Q: What surface of the target does this nanobody cover?

A: The target is a clostridial glutamate decarboxylase, possibly just one domain of it. The nanobody lies across several strands, the start of the chain and a loop beside a helix. Every structure and outcome here is a computer prediction, not a measurement.

Q: The target sequence is: MWTVIYIASDKETALKVEEAIRSEGFLVATREVMKSKRHGCYIEVIVPESEAQEAQNVILEKNL

The starting nanobody is: QVQLVESGGGLVQAGGSLRLSCTASGYTVSDLLVAWYRQAPGKERELVAAIVTDDYTKYADSVKGRFTISRDNTKNTVSLQMDSLKPEDTAVYYCNAILLYTASSPLEEFWGQGTQVTVSS

Predicted structure:
């Protein structure tokens, strides 16, 4: 069971969020979603539902 | 569409080993986030192991050092090698996958039908 905890418009931002969560020992991945031909892609940062609150706390603590 | 076919479950004595396999169709396993879950009677389904890349895997604490998740891109499979099995590992084991690249907006998870693992003492 997985949930989206962050949506980024570029890969650099998504990787920063992913690395922050991974560095705290939580499981995390990124997923690229094609929004439309005109708008390009966005990146979802996903985590297991059981770790979602802790992963969100990491994002807040690091001002991401 | 991702279709997942699980195999390798069965009955084994404590201390024994089993190897579960999950074969994906419709997509290459390198484009998937693949995980193994298990559910014992009366318990919630819990994450057992996940593979994000060959160098990024994670395990439940209860299985660390005994279970190994791996993938084989040539066979399009993800495997769970289960060693030193205990009766507490008895559960239905499920393969789970998520597409890492998609044109579809909602996060969609795909599940196999599950395979029973029974460890007798």
């Amino acid at each position: 069971m997985w949930t989206v905890i962050y949506i980024a418009s570029d890969k650099e931002t998504a990787l920063k969020v992913e690395e922050a969560i991974r560095s705290e020992g939580f499981l995390v991945a990124t997923r690229e979603v094609m929004k439309s031909k005109r708008h390009g892609c966005y990146i979802e940062v996903i985590v297991p539902e059981s770790e979602a609150q802790e992963a969100q706390n990491v994002i807040l603590e690091k001002n991401l | 569409q991702v279709q997942l076919v699980e195999s390798g479950g069965g009955l084994v004595q404590a201390g024994g080993s089993l190897r579960l396999s999950c074969t994906a169709s419709g997509y290459t396993v390198s484009d998937l986030l693949v995980a193994w879950y298990r559910q014992a009677p009366g318990k919630e389904r819990e994450l057992v192991a996940a593979i994000v890349t060959d160098d990024y895997t994670k395990y439940a604490d209860s299985v660390k050092g005994r279970f190994t998740i791996s993938r084989d891109n040539t066979k399009n499979t993800v495997s769970l090698q289960m060693d030193s099995l205990k009766p507490e590992d008895t559960a239905v084991y499920y393969c789970n996958a998520i597409l890492l690249y998609t044109a579809s907006s909602p996060l969609e998870e795909f599940w196999g039908q599950g395979t029973q693992v029974t460890v007798s003492s």

How are the edits arranged?

A: Each round edits the nanobody's best design so far, called the parent, and is compared with it. Numbering runs sequentially along each chain, without an antibody scheme.

Q: Round 1 is L100G/E109Y, in CDR3. L100 pairs its backbone with target E32, while E109 lies against target M1 and W2 and hydrogen bonds to the W2 backbone. What happens?

A: Predicted binding is greatly reduced, and no reliable pose emerges. Glycine may loosen the paired backbone, or tyrosine may fit poorly at the target's N-terminus.

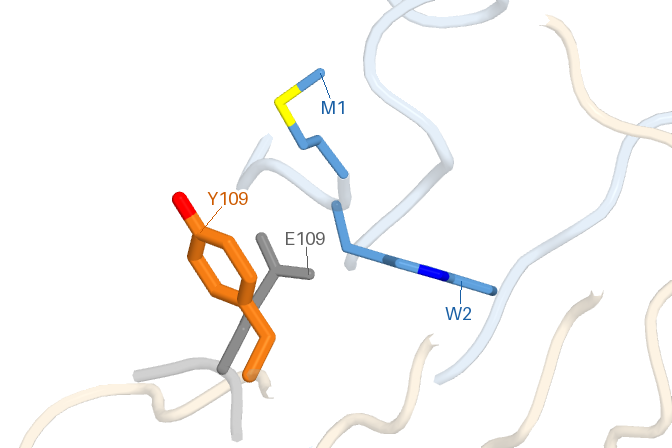
E109Y beside target M1 and W2, with the old side chain gray, the new one orange and target residues blue. In every panel, a dashed line is a polar contact in that particular model; some don't hold up in repeat predictions, and the text doesn't count them.

Q: Round 2 is L33V/I98E. L33, in CDR1, touches target W2, and I98, in CDR3, touches target W2 and I46.

A: It scores far below the parent, with its placement uncertain. Shortening one side chain and charging the other probably spoils the hydrophobic cover over that tryptophan.

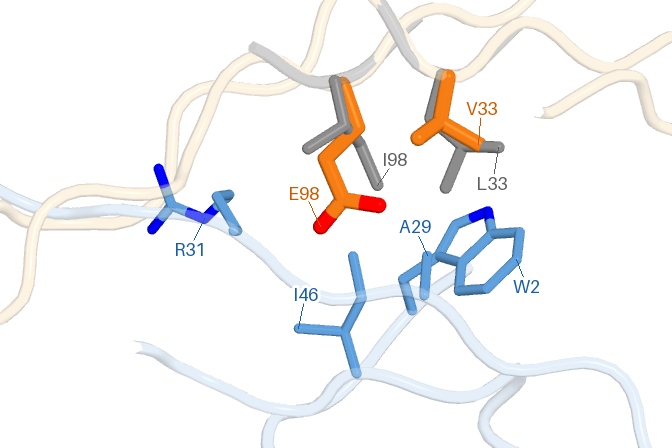
L33V/I98E overlaid on the parent's pose, near target W2, A29, R31 and I46.

Q: Round 3 is Y101R/L107D, in CDR3. Y101 rests on target E32, and L107 on target W2, T3, V4 and R31.

A: Computed binding goes down, and the pose is unresolved. The new charges look complementary to E32 and R31, but burying aspartate on a largely nonpolar patch may cost more than pairing could repay.

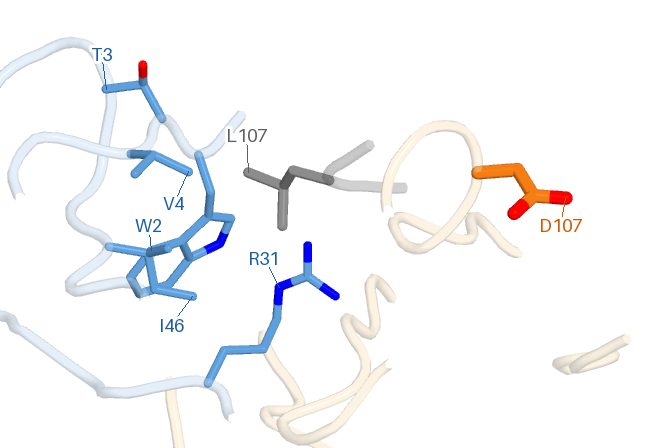
L107D overlaid on the parent's pose, near target W2, T3, V4 and R31.

Q: Round 4 is V52L/L107W. V52, in CDR2, meets target A29, and L107 covers the patch around target W2.

A: The variant is less likely to bind, by the model, and has no dependable pose. Both side chains grow, so either could crowd the interface.

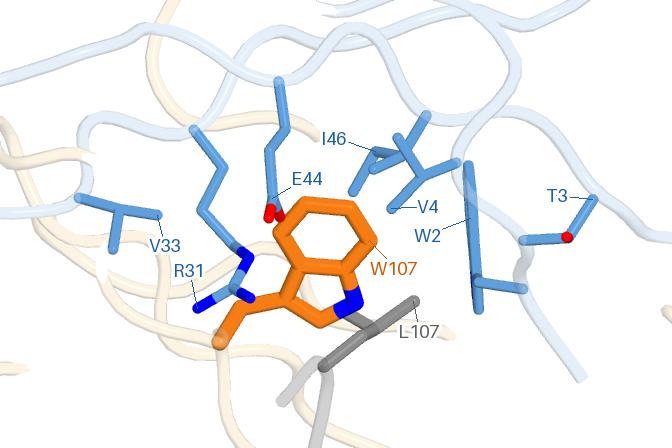
L107W overlaid on the parent's pose, near target W2, V4, R31 and I46.

Q: Round 5 is I98M/L107V, replacing two residues that both touch target W2.

A: It is predicted to impair binding severely, leaving the contacts unknown. Both replacements are hydrophobic, which suggests that shape matters here too.

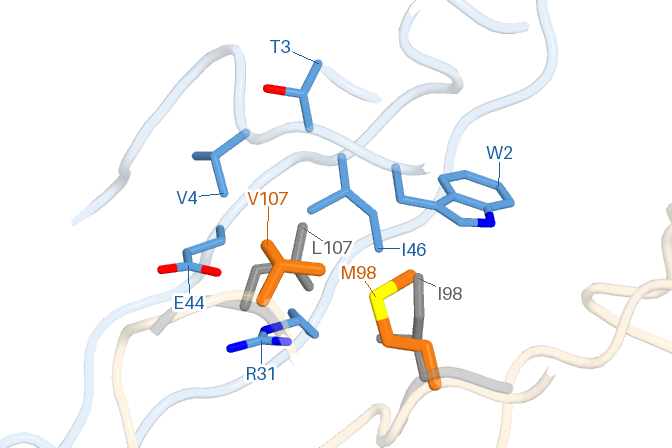
I98M/L107V near target W2, V4, R31 and I46.

Q: Round 6 is I98S/L107D, at the same two positions over target W2.

A: Computed binding drops steeply, with no trustworthy pose. Small polar side chains would probably leave the tryptophan and its nonpolar neighbors poorly covered.

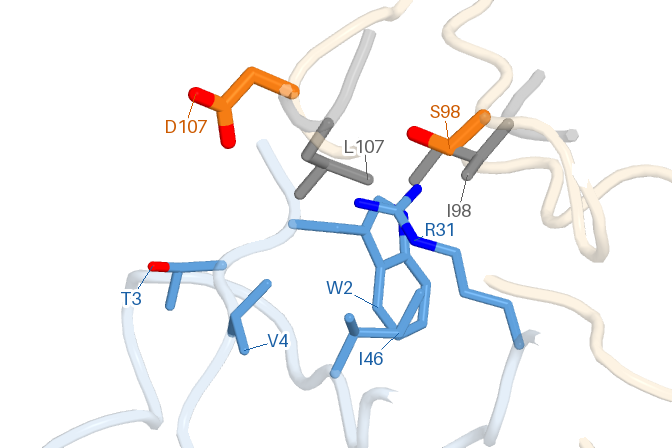
I98S/L107D near target W2, V4, R31 and I46.

Q: Round 7 is L33M/L100N. L33 sits against target W2, and L100 pairs with the backbone of target E32.

A: This scores below the parent, and the model cannot place it firmly. Methionine may fit W2 less snugly, or asparagine may favor the strand shape less than leucine does.

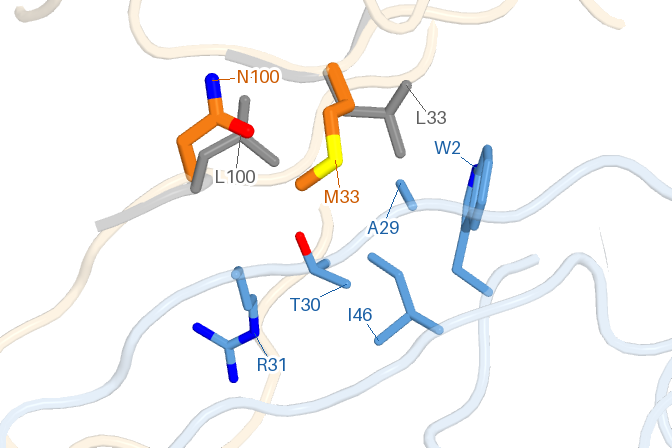
L33M/L100N near target W2, A29, T30 and R31.

Q: Round 8 is L100Y/L107I. These again hold the backbone of target E32 and the patch around target W2.

A: Predicted binding is essentially unchanged, so the parent stays. Y100 keeps the backbone pairing, and I107 keeps leucine's contacts while adding target I46. Binder S105 gains a backbone hydrogen bond to target R31, but binder E109 stops packing against W2. A strand-friendly residue at 100 and a leucine-sized hydrophobe at 107 appear acceptable.

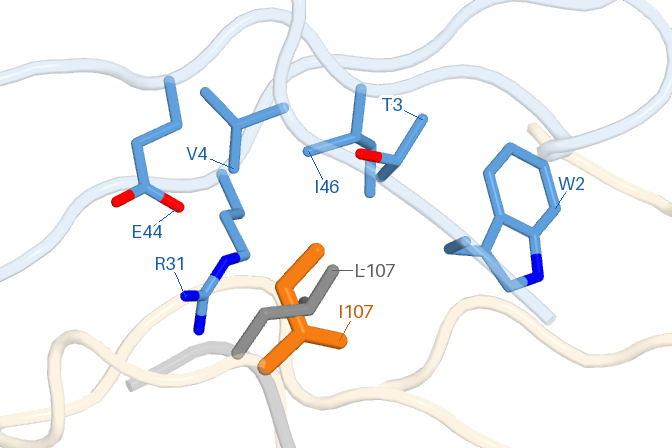
L107I near target W2, T3, V4, R31 and I46.

Q: Round 9 is Y56T/L107F. Y56, in CDR2, lies on target R22 and L27 and hydrogen bonds to the backbone of target F26 and V28. L107 is on the W2 patch.

A: Predicted binding is reduced, without a settled pose. Threonine probably lacks tyrosine's reach, and phenylalanine, like tryptophan earlier, may be too bulky at 107.

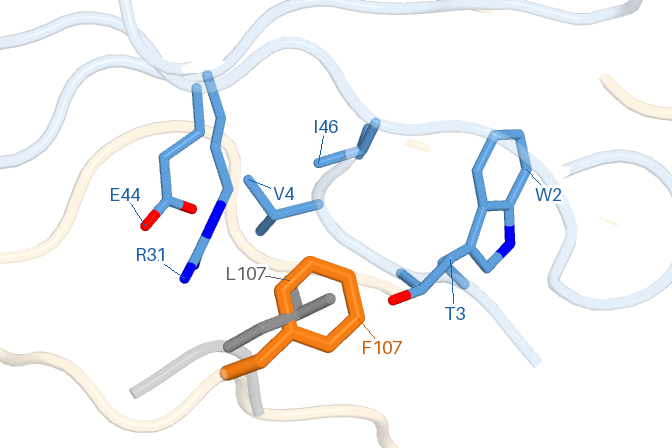
L107F near target W2, V4, R31 and I46.

Q: Round 10 is Y56W/A103Y. Y56 holds the target's helix and loop around R22 and L27, while A103, in CDR3, only grazes target M34.

A: It scores level with the parent and is not kept. W56 retains the packing but loses the hydrogen bonds, and Y103 meets target M34 and S36. Binder S104 bonds to the backbone of target M34 and K35, and binder A50 reaches L27. Gains and losses may cancel.

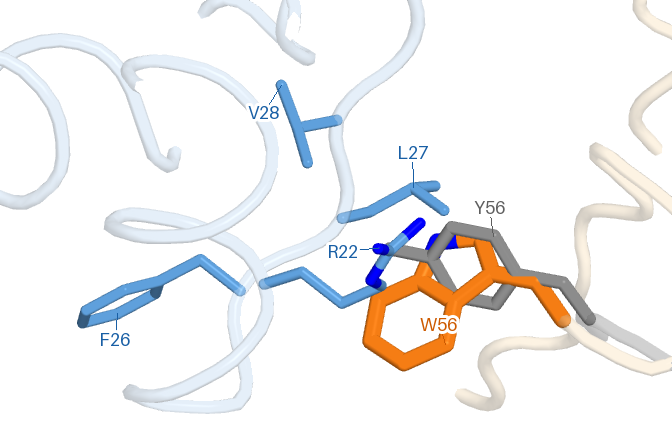
Y56W near target R22, F26, L27 and V28.

Q: Round 11 is N96Q/L107V. N96, in CDR3, hydrogen bonds to target W2, on which L107 also rests.

A: Computed binding holds about steady, and the parent remains. Q96 preserves the hydrogen bond, while V107 touches only target R31. Other contacts shuffle, with binder I98 leaving target I46 and binder A50 reaching target L27. Since valine is tolerated here, I98M becomes the likelier cause in round 5, although Q96 could be compensating.

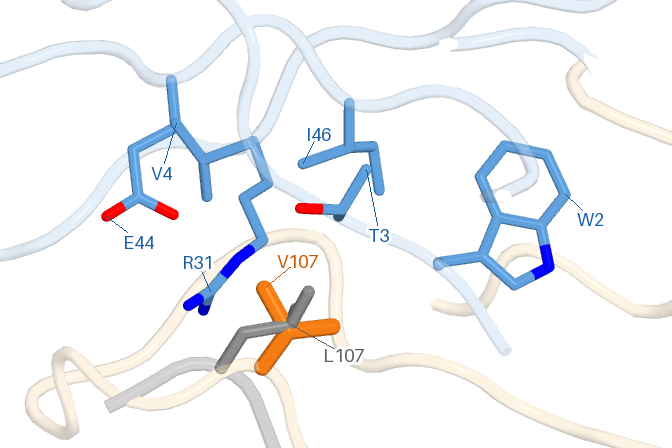
L107V near target W2, V4, R31 and I46.

Q: Round 12 is N96H/I98E. N96 supplies that hydrogen bond to target W2, and I98 lies on target W2 and I46.

A: By the model, it is much less likely to bind, and its pose is unclear. I98E also appears in round 2, which points to a charge being unwelcome on this hydrophobic spot, though histidine may contribute.

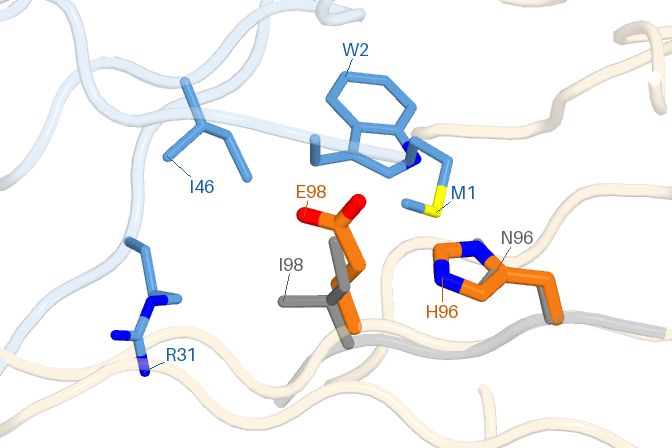
N96H/I98E overlaid on the parent's pose, near target M1, W2, R31 and I46.

Q: Round 13 is K58W/A103T. K58, in CDR2, touches target L27 and hydrogen bonds to the backbone of target G25. A103 is at the fringe of target M34.

A: Predicted binding is greatly improved, and this becomes the parent. W58 lies on L27 without the G25 bond, and T103 settles against M34. Binder A50 also meets L27, and framework L47 meets target P48. The broad ring plausibly completes a hydrophobic cluster around L27, though threonine may share the credit.

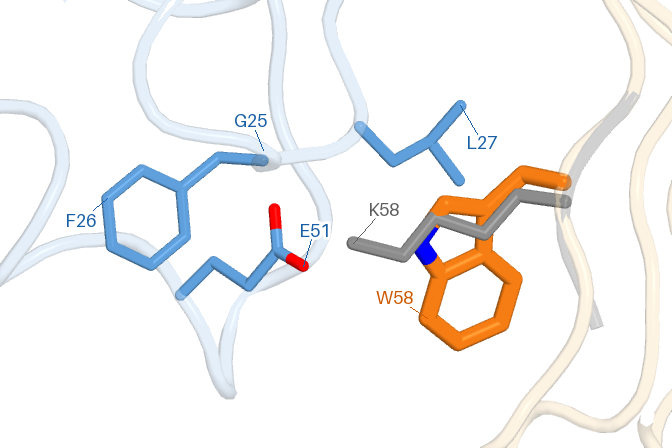
K58W near target G25, F26, L27 and E51.

Q: Round 14 is S104Y/S105P, in CDR3. Both serines skim target R31 and V33, and S105 also brushes target Y42 and E44.

A: Computed binding goes up, and both edits carry forward. The new residues each hydrogen bond to R31 through their backbones, and P105 nestles against V33. Proline may stiffen the loop in a shape that points its carbonyls toward the arginine.

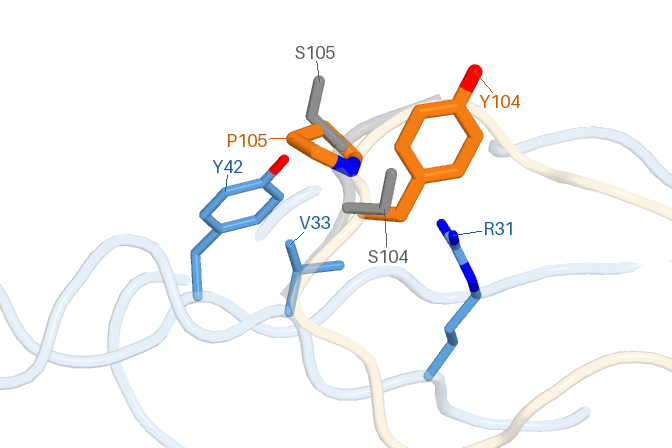
S104Y/S105P near target R31, V33 and Y42.

Q: Round 15 is W58K/P106E. W58 covers target L27, and the backbone of P106, in CDR3, hydrogen bonds to target R31.

A: It scores far below the parent. K58 regains the G25 bond and forms a salt bridge with target E51, but the packing of binder L47 and A50 disappears, as does binder Y37's bond to target W2. E106 hardly reaches R31. The salt bridge seems a poor trade for the cluster, and losing proline may slacken the loop.

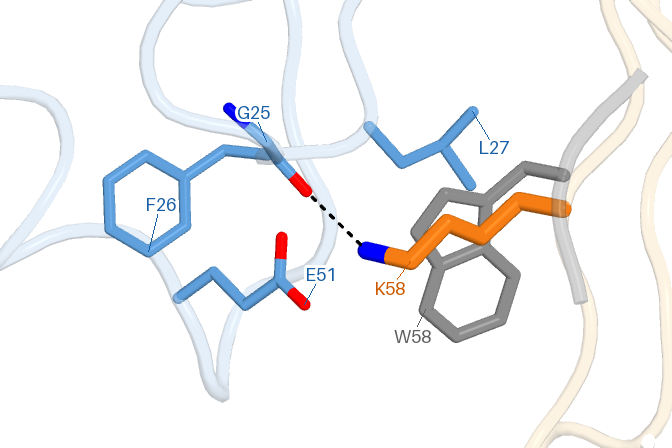
W58K near target G25, F26, L27 and E51.

Q: Round 16 is L33F/E108V. L33 touches target W2, and E108, in CDR3, makes only glancing contact with target R31.

A: Predicted binding is sharply reduced. F33 spreads over target W2, L27, A29 and I46, V108 has no lasting contact, and binder Y104 and P106 lose their bonds to R31. The larger ring may displace CDR3, or the glutamate may have helped position the arginine.

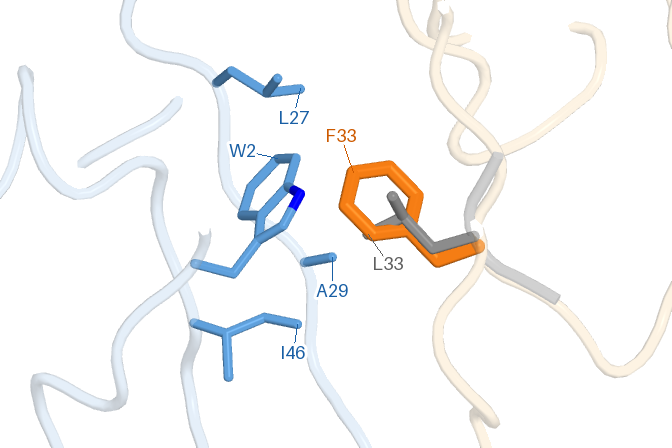
L33F near target W2, L27, A29 and I46.

Q: Round 17 is W58K/T102S. W58 is on target L27, and T102, in CDR3, pairs its backbone with target E32 and M34.

A: Computed binding goes down. S102 keeps the pairing, K58 again reaches target G25 and E51, and binder L99 gains a backbone bond to target R31. Both reversions to lysine lower the prediction, which supports tryptophan at 58. The steeper fall in round 15 suggests P106E costs more than T102S.

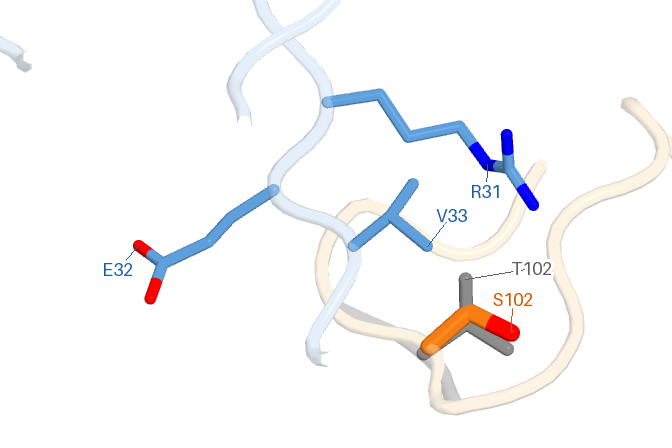
T102S near target R31, E32 and V33.

Q: Round 18 is T53N/L99M. T53, in CDR2, has no consistent target contact, and L99, in CDR3, only brushes target R31.

A: The pair is predicted to improve binding and is kept. N53 still makes no stable contact, while the M99 backbone bonds to R31. Binder D54 forms a salt bridge with target R22, despite nearing the like charge of target E18. Binder W58 bonds to target G25, and binder Y56 loses its hydrogen bonds. The loops may shift subtly, but the contacts do not show which edit helps.

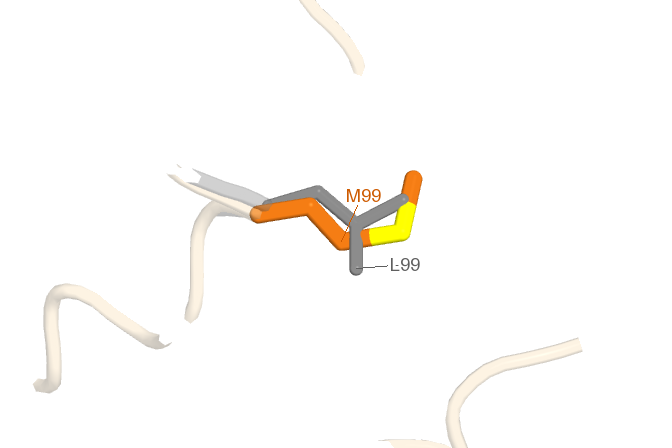
L99M, with no target residue close enough to be drawn.

Q: Which design comes out best overall?

A: The one carrying T53N/K58W/L99M/A103T/S104Y/S105P. It scores far above the start, with a confidently predicted interface.

Its sequence is: QVQLVESGGGLVQAGGSLRLSCTASGYTVSDLLVAWYRQAPGKERELVAAIVNDDYTWYADSVKGRFTISRDNTKNTVSLQMDSLKPEDTAVYYCNAIMLYTTYPPLEEFWGQGTQVTVSS

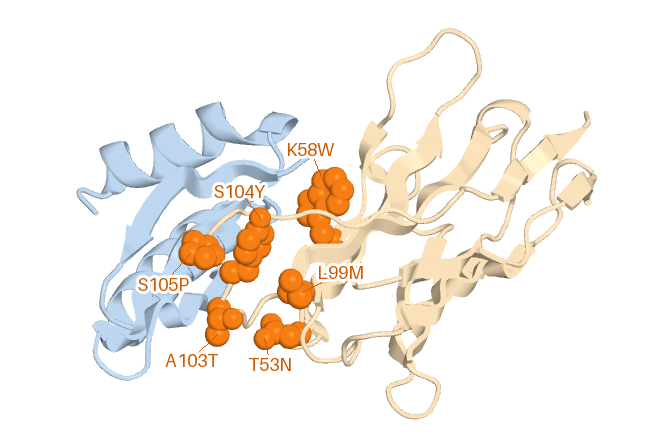
The final complex, with the target pale blue, the binder pale orange and side chains that differ from the start as orange spheres.

Q: What does this target want from a binder?

A: The predictions favor hydrophobic cover at two places. Around target W2 and I46, they favor leucine at binder 33, isoleucine at 98 and a medium aliphatic residue at 107, with an amide at 96 to hydrogen bond to W2. Around target L27, they favor tryptophan at 58, supported by L47 and A50. Nearby, an aromatic residue at 56 and aspartate at 54 meet target R22.

They also favor a CDR3 whose backbone pairs with target E32 and M34 through positions 100 and 102, and whose 104 to 106 turn, with prolines at 105 and 106, offers carbonyls to target R31.

The choices to avoid are charged or small polar residues at 98 and 107, aromatic rings at 33 and 107, lysine at 58, and glycine or asparagine at 100. Because every edit comes with a partner, these preferences remain inferences about predicted binding.